# Side-chain swaps in a minibinder against CDP-paratose 2-epimerase

The target was bacterial CDP-paratose 2-epimerase.

Target sequence: MRAHAHIERPLGEVFDFFADATNLERITPPSLEFSIVTPAPIEMRTGTQIDYRLKLNGIPFRWRTEITEWNPPPEADNQRENASFTDVQIKGPYHTWVHKHQFAAIVDEYAGTSFTTHMIDEVQYRLPLWPFGAPALPLVKRELRRIFVYRMRALSEAFP

Starting binder sequence: GKRRIRLILFARFPKENGYWPASIYQDFVGDEDEDLEEVKKRFHESVKKSGDFYIIKVEAIVLN

Modelled complex:
């Protein structure tokens, strides 16, 4: 699952939004009843673990992720610069879950500044074989599609 | 046999002063002989149900 967006904001602003774990609740569909359990404030860096609760079709899950890569933008953020971070599932409903966040500044060559960020948001996942394996895959794909569509709309509202 | 297909949604999302363009990629494995236009149509209908936004187009790319 992958999404691309061009956000008419500087790289640092866009990265800071995603780097604040509390903003994840703002961009997650309300029907999931998603909440962060780890007490705020959360210092984001490689090795940070975050605990969540959510519901899928009324069934509660606990989910733990870990930041495995943390590449914030350089403090000079008006160049051809990139930022990224990766979170992986440590404990949760998936067998494997890797969520990559990539951000690139789009620089106007004549102005020498960036007013737009290209965002790539990618999830690679595998389902556990038991209890639902391959038969559950169509439902999971539909649910992830719904989540990503909601996420894009929520981002368009957060960056007017 | 089977084939891998990348379905690409090109969409506009409403924002305060206009529209926010985005694209969403999702990969599928399906039968090689299935009509690709039917696959695109089903994806289009499923995405349309997922929220309030404007669909520009759906494209399908066969992956190897």
């Amino acid at each position: 699952m992958r999404a691309h967006a061009h956000i008419e904001r500087p790289l640092g602003e866009v990265f800071d939004f995603f780097a604040d774990a509390t903003n994840l609740e703002r961009i997650t569909p309300p029907s999931l009843e998603f909440s962060i359990v780890t007490p705020a404030p959360i210092e984001m860096r490689t090795g940070t673990q975050i605990d969540y609760r959510l519901k899928l079709n009324g069934i509660p899950f606990r989910w733990r992720t870990e930041i495995t890569e943390w590449n914030p933008p350089p403090e000079a953020d008006n160049q051809r610069e990139n930022a990224s971070f990766t979170d992986v599932q440590i404990k949760g409903p998936y067998h494997t879950w890797v969520h990559k966040h990539q951000f690139a500044a789009i620089v106007d060559e004549y102005a020498g500044t960036s007013f737009t960020t290209h965002m790539i948001d990618e999830v690679q996942y595998r389902l556990p074989l038991w209890p639902f394996g391959a038969p559950a895959l169509p439902l999971v794909k539909r649910e992830l599609r719904r989540i990503f569509v909601y996420r894009m709309r929520a981002l368009s509202e957060a960056f007017p | 046999g089977k084939r891998r297909i990348r379905l690409i949604l090109f969409a506009r999302f409403p924002k305060e002063n206009g529209y926010w363009p985005a694209s969403i990629y999702q990969d599928f494995v399906g039968d090689e002989d299935e009509d690709l236009e039917e696959v695109k149509k089903r994806f289009h209908e499923s995405v349309k149900k997922s929220g309030d936004f404007y669909i520009i187009k759906v494209e399908a790319i066969v992956l190897n």

Every structure and binding outcome described here was predicted by computation, and none was measured.

## 1. Ser50 to Asp

In the Ser50 to Asp variant, the predicted interaction with the target was strengthened. Ser50, in the binder's helix, had rested against the target's Val149. Aspartate kept that contact, reached the target's Arg146 and formed a salt bridge with the neighbouring Arg145. That arginine also changed partners, losing a hydrogen bond to the binder's Gln26 and gaining one to the backbone of the binder's Ser46.

A negative side chain beside a pair of arginines is a natural match, which probably explains the gain. Asp50 was carried forward.

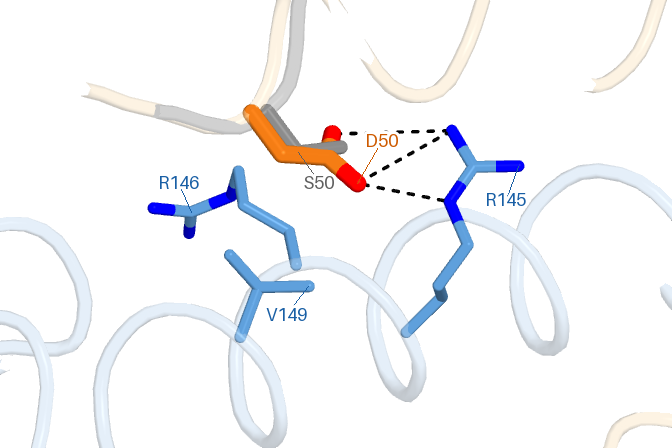
Ser50 to Asp, with the old side chain in gray, the new one in orange and target residues Arg145, Arg146 and Val149 in blue. Here and below, any dashes link polar atoms that lie close in one sampled model; some don't hold up in repeat predictions, and the text doesn't count them.

## 2. Tyr25 to Lys

Against the best design so far, Tyr25 to Lys was predicted to lose heavily on binding. Tyr25, in the binder's second strand, had paired its backbone with that of the target's Arg2 while lying against Arg2 and His4. The lysine variant could not be placed reliably on the target, so its contacts were unknown.

Lysine can make the same backbone hydrogen bonds, which points to the side chain as the cause. The swap removed a flat packing surface and may have pushed a positive charge toward the arginine. Tyr25 stayed.

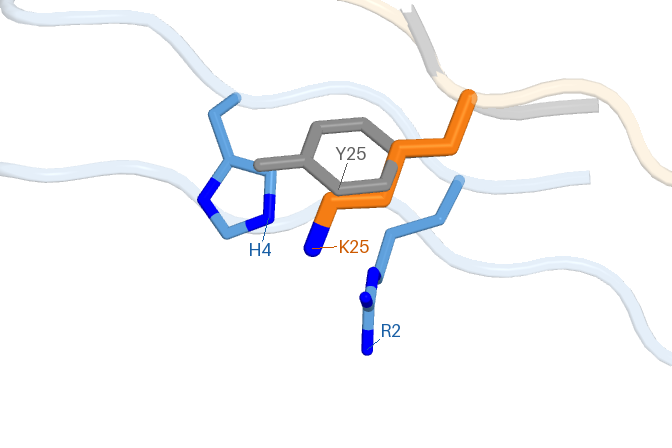
Tyr25 to Lys, overlaid on the earlier design's pose, with target residues Arg2 and His4.

## 3. Lys15 to Met

Predicted affinity after Lys15 to Met was reduced. This binder loop residue had sat against the target's Ser156, whereas methionine only grazed Ser156 and Phe159.

In the starting design, the lysine had also formed a salt bridge with the target's Glu8. Methionine may therefore have given up a useful charge attraction without finding enough nonpolar surface in return. The swap was dropped.

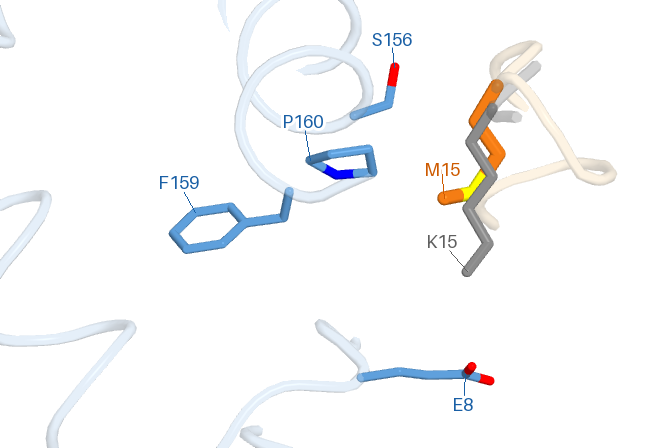
Lys15 to Met, with target residues Glu8, Ser156, Phe159 and Pro160.

## 4. Arg6 to Tyr

Introduced into the binder, Arg6 to Tyr severely compromised the modelled affinity. Arg6, in the first strand, had been close to the target's Arg2, and with tyrosine there no dependable complex emerged.

Like charges repel, so removing one might have seemed helpful. The contacts did not explain the loss, and Arg6 was retained.

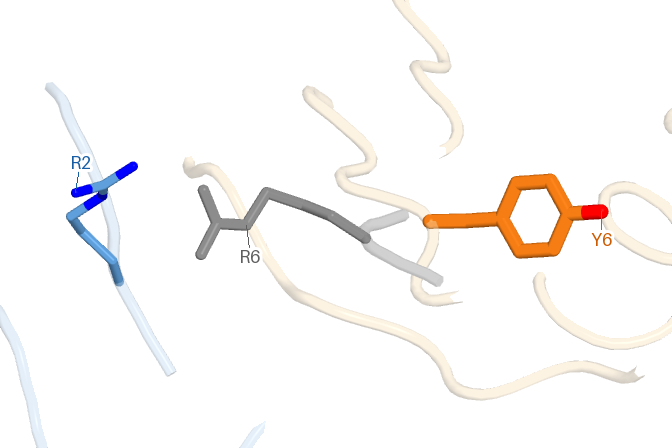
Arg6 to Tyr, superimposed on the earlier design's pose, with the target's Arg2.

## 5. Ser23 to Thr

In the Ser23 to Thr variant, the computed interaction was essentially preserved. Both residues, in the binder's second strand, made a backbone hydrogen bond with the backbone of the target's His4. Nearby, the binder's Ile24 lost contact with the target's Phe148, at no evident cost.

A bond between backbones does not directly involve the side chain, which may be why an extra methyl group mattered little. With no gain, Ser23 stayed.

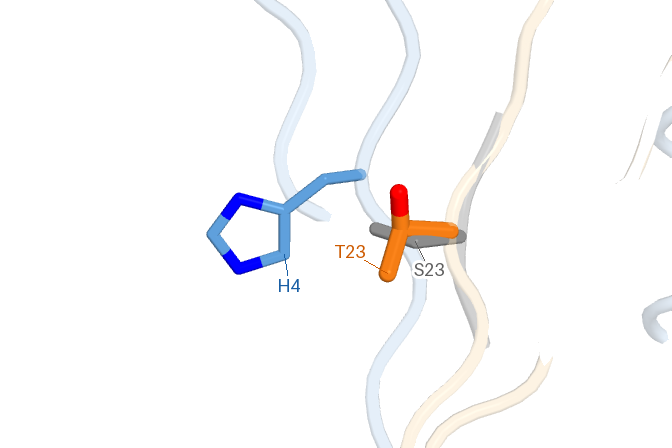
Ser23 to Thr, with the target's His4.

## 6. Val47 to Ala

Val47 to Ala was predicted to win on binding against the best design so far. Valine, in the binder's helix, had touched the target's Arg145, and alanine did too. The differences lay elsewhere: the binder's Gln26 came to rest on Arg145, and its Ala22 shifted from the target's Met152 to Ala5.

Alanine is smaller than valine and generally better suited to a helix. It may have let the helix and second strand settle more comfortably, though its own contact did not reveal the reason. Ala47 was carried forward with Asp50.

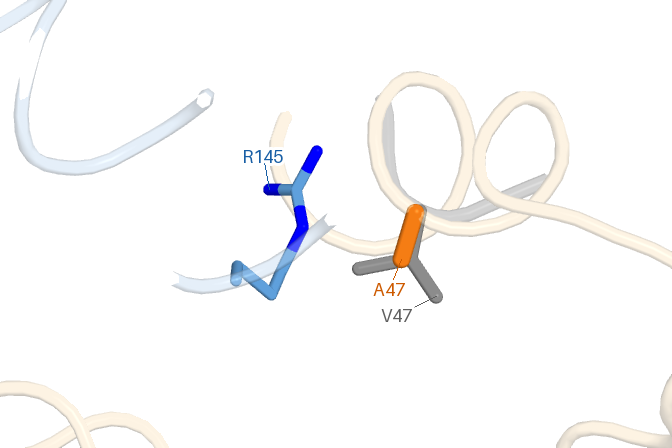
Val47 to Ala, with the target's Arg145.

## 7. Phe43 to Tyr

After Phe43 to Tyr, the expected affinity fell. Either ring, projecting from the binder's helix, lay against the target's Arg145. With tyrosine, the binder's Leu9 also reached Arg145, its Asp50 gained a salt bridge to the target's Arg142, and its Asp52 met the target's Val149. However, the binder's Gln26 slipped off Arg145, and its Pro14 lost both a contact with the target's Arg153 and a backbone hydrogen bond to Ser156.

The added hydroxyl may have shifted the binder so that the losses outweighed the gains. Even a new salt bridge need not improve a whole interface. Phe43 was kept.

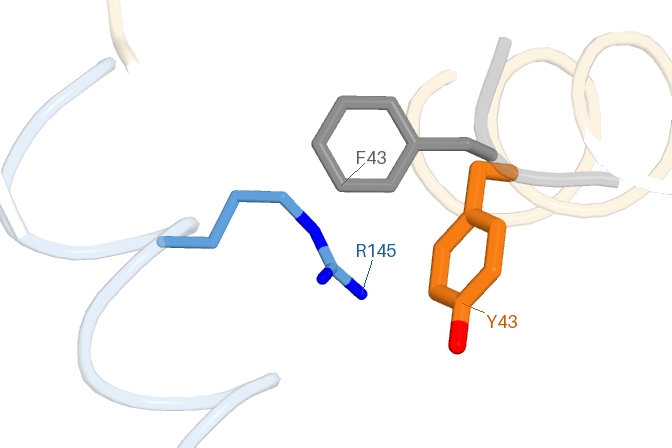
Phe43 to Tyr, with the target's Arg145.

## 8. Arg6 to Trp

Arg6 to Trp gave a predicted affinity that was badly compromised. Where the arginine had sat near the target's Arg2, the tryptophan variant yielded no trustworthy bound arrangement to inspect.

Both aromatic swaps at this first-strand site had now fared poorly. Bulky rings may not fit there, or arginine may support the binder's own fold, but the contacts established neither. Arg6 again remained.

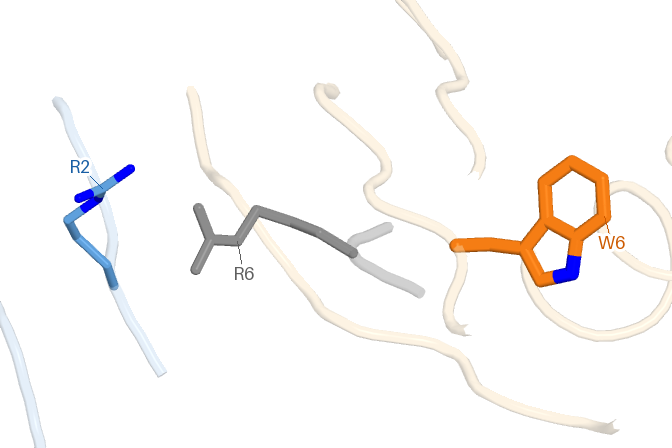
Arg6 to Trp, placed on the earlier design's pose, with the target's Arg2.

## 9. Glu16 to Asp

In the Glu16 to Asp variant, the modelled interaction was about as strong as before. This binder loop residue touched the target's Pro160 in both forms.

Aspartate keeps the negative charge and is only one methylene group shorter, and the extra reach apparently added little. The swap was not adopted.

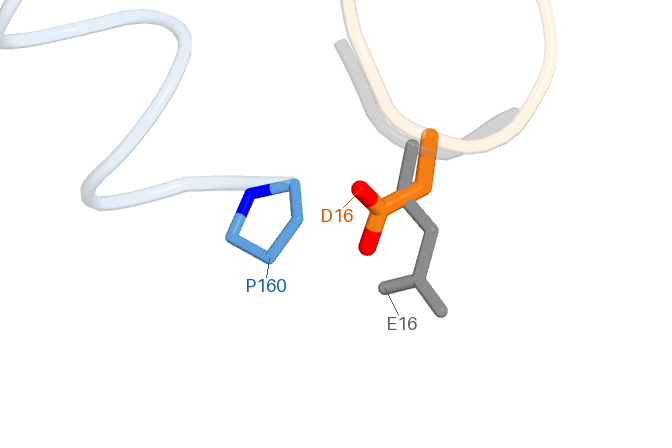
Glu16 to Asp, with the target's Pro160.

## 10. Ile24 to Trp

Compared with the best design so far, Ile24 to Trp lost by a wide margin on predicted binding. Isoleucine, in the second strand, had nestled against the target's Phe148 and Val149. Tryptophan kept these partners and extended to the target's Met1 and Ala3. Meanwhile, the binder's Tyr25 lost its packing with the target's His4, its Pro14 left the target's Arg153, and its Arg6 moved away from the target's Arg2.

The large ring probably acted as a wedge, touching more of the target itself while disturbing the fit around it. Ile24 stayed.

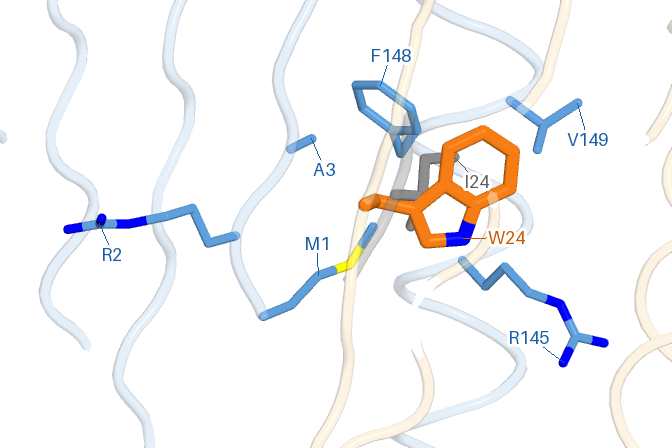
Ile24 to Trp, with target residues Met1, Arg2, Ala3, Arg145, Phe148 and Val149.

## 11. Phe13 to Glu

Computed affinity after Phe13 to Glu was sharply reduced. Phe13, in the binder's first strand, had covered Val149, Met152 and Arg153 on a target helix. The prediction could not settle on a position for the glutamate variant.

Although the arginine might attract an acid, this patch is largely nonpolar. Glutamate probably sacrificed the ring's packing while bringing a charge that would be costly to bury. It was set aside.

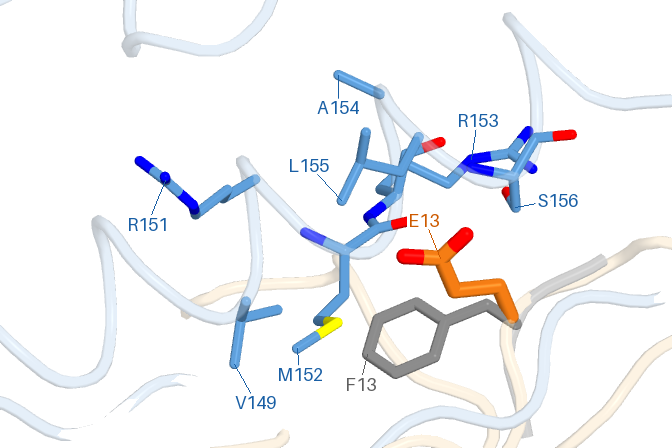
Phe13 to Glu, overlaid on the earlier design's pose, with target residues including Val149, Met152 and Arg153.

## 12. Phe28 to Trp

Introducing Phe28 to Trp greatly compromised the expected affinity. Phe28, in the second strand, had leaned on the target's Lys141, and no convincing complex was obtained with tryptophan.

An aromatic ring can lie along the hydrocarbon part of a lysine, but tryptophan's larger double ring may not have fitted here. Without a reliable structure, that remained a guess. Phe28 was retained.

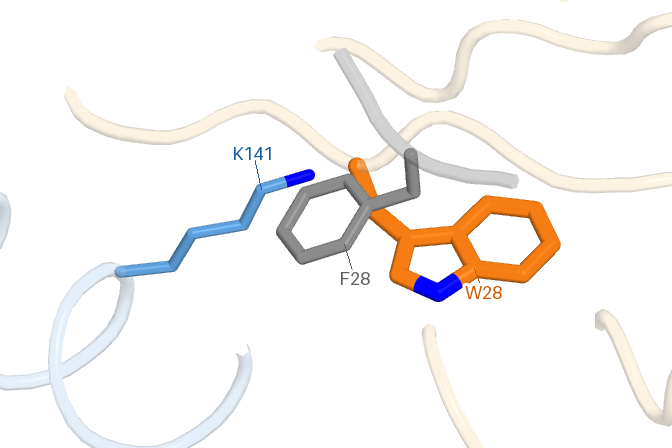
Phe28 to Trp, superimposed on the earlier design's pose, with the target's Lys141.

## 13. Trp20 to Met

In the Trp20 to Met variant, the predicted interaction was greatly strengthened. Tryptophan, in the binder's second strand, had contacted the target's Ile7, Leu155 and Ser156. Methionine gave up Ile7, kept the others and added the target's Ala5 and Met152. The binder's Lys15 also regained contact with Ser156.

This mostly nonpolar site lies where a target strand meets a helix. A slim, flexible methionine could probably follow its shape better than a rigid ring. Met20 joined Ala47 and Asp50 in the best design so far.

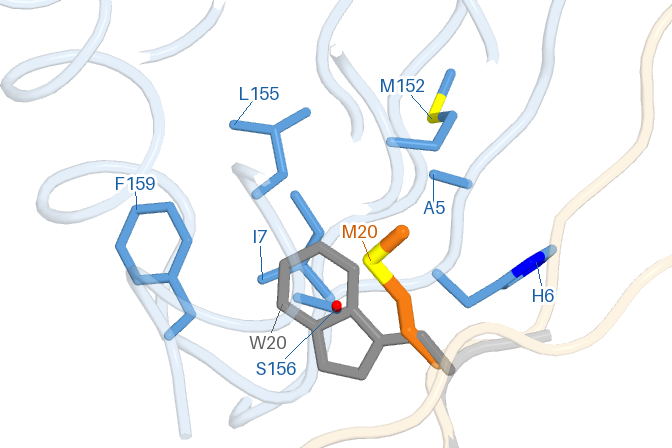
Trp20 to Met, with target residues Ala5, His6, Ile7, Met152, Leu155, Ser156 and Phe159.

## 14. Val58 to Ile

Val58 to Ile roughly tied with the best design so far on predicted binding. Neither side chain, in the binder's third strand, made a lasting contact with the target.

Both are branched, nonpolar and well suited to strands, so the swap presumably left the binding face undisturbed. Val58 stayed.

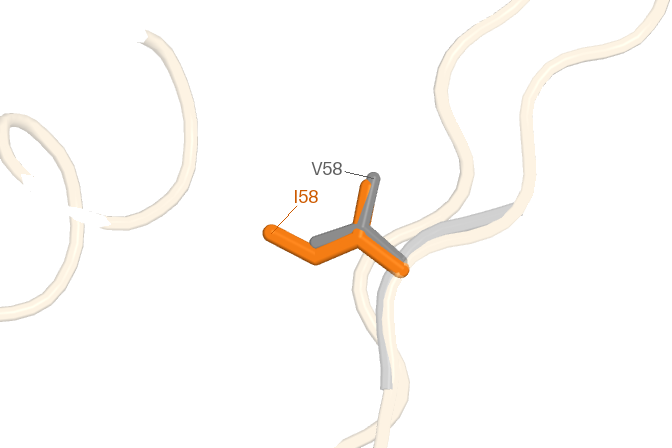
Val58 to Ile, with no target residue near enough to be drawn.

## 15. Phe13 to Leu

Modelled affinity after Phe13 to Leu was much lower. Leucine still touched the target's Met152 and Arg153 but no longer reached Val149. The binder's Lys15 and Glu16 both came away from the target's Pro160, and its Ala22 lost the target's Ala5.

Together with the glutamate variant, this suggested that the position needed the size and shape of the ring as well as its nonpolar character. Phe13 was kept.

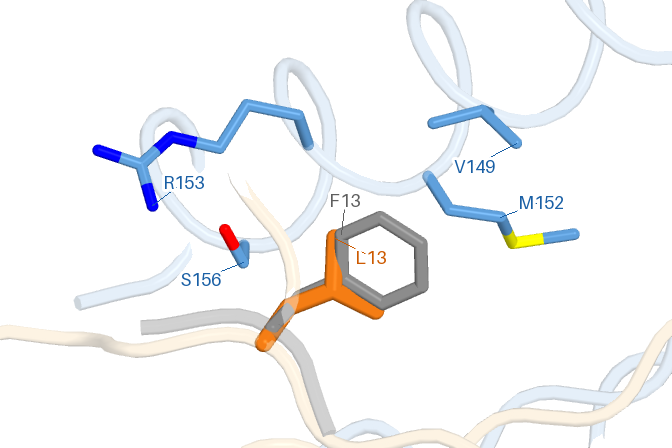
Phe13 to Leu, with target residues Val149, Met152, Arg153 and Ser156.

## 16. Glu16 to Asp alongside Met20

Introduced into the binder that now carried Met20, Glu16 to Asp left the predicted affinity about the same. The loop again touched the target's Pro160 with either acid.

The agreement with the earlier test suggested that this small difference in length mattered little in either background. Glu16 remained.

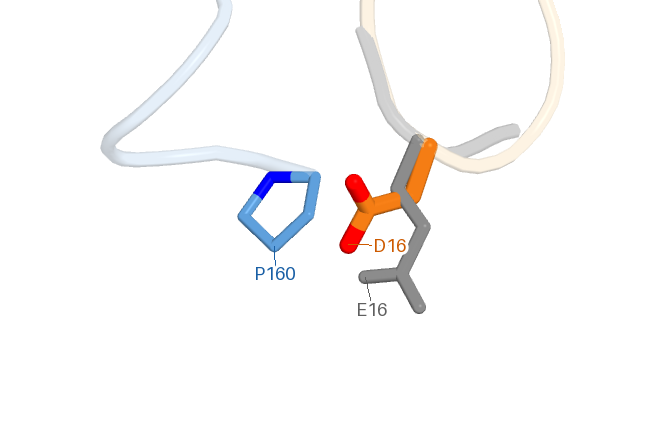
Glu16 to Asp in the binder, with the target's Pro160.

## What this target wants from a binder

The best design overall came from variant 13 and combined Ser50 to Asp, Val47 to Ala and Trp20 to Met. It was predicted to bind far better than the start, and its interface was modelled with confidence.

Final binder sequence: GKRRIRLILFARFPKENGYMPASIYQDFVGDEDEDLEEVKKRFHESAKKDGDFYIIKVEAIVLN

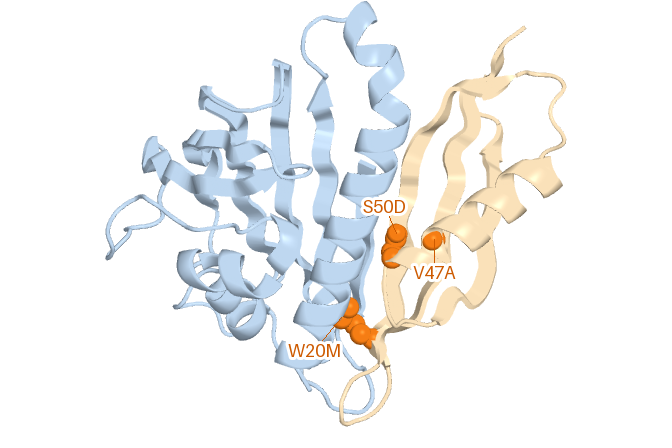
The whole final complex, with the target in pale blue, the binder in pale orange and the changed side chains Met20, Ala47 and Asp50 as orange spheres.

The predictions favored a binder whose second strand paired with the target's N-terminal strand, through backbone hydrogen bonds from binder Pro21, Ser23 and Tyr25 to target His6, His4 and Arg2, respectively. Beside that pairing, they favored nonpolar side chains of particular shapes. These were flexible methionine at binder position 20 against target Ala5, Met152 and Leu155, phenylalanine at 13 across target Val149, Met152 and Arg153, and compact isoleucine at 24 against target Phe148 and Val149. Tyrosine was preferred at binder position 25, and phenylalanine at 28 beside target Lys141.

Around the target's Arg145, the predictions favored a binder helix with an acid at 50, a small residue at 47 and phenylalanine rather than tyrosine at 43. They also preferred lysine at binder position 15, near target Glu8, and arginine at 6, for reasons that remained unclear. Conservative swaps at 16, 23 and 58 made little difference.

The predictions argued against tryptophan at binder positions 20, 24 and 28, against aromatic rings at 6, and against giving up the rings at 13 and 25.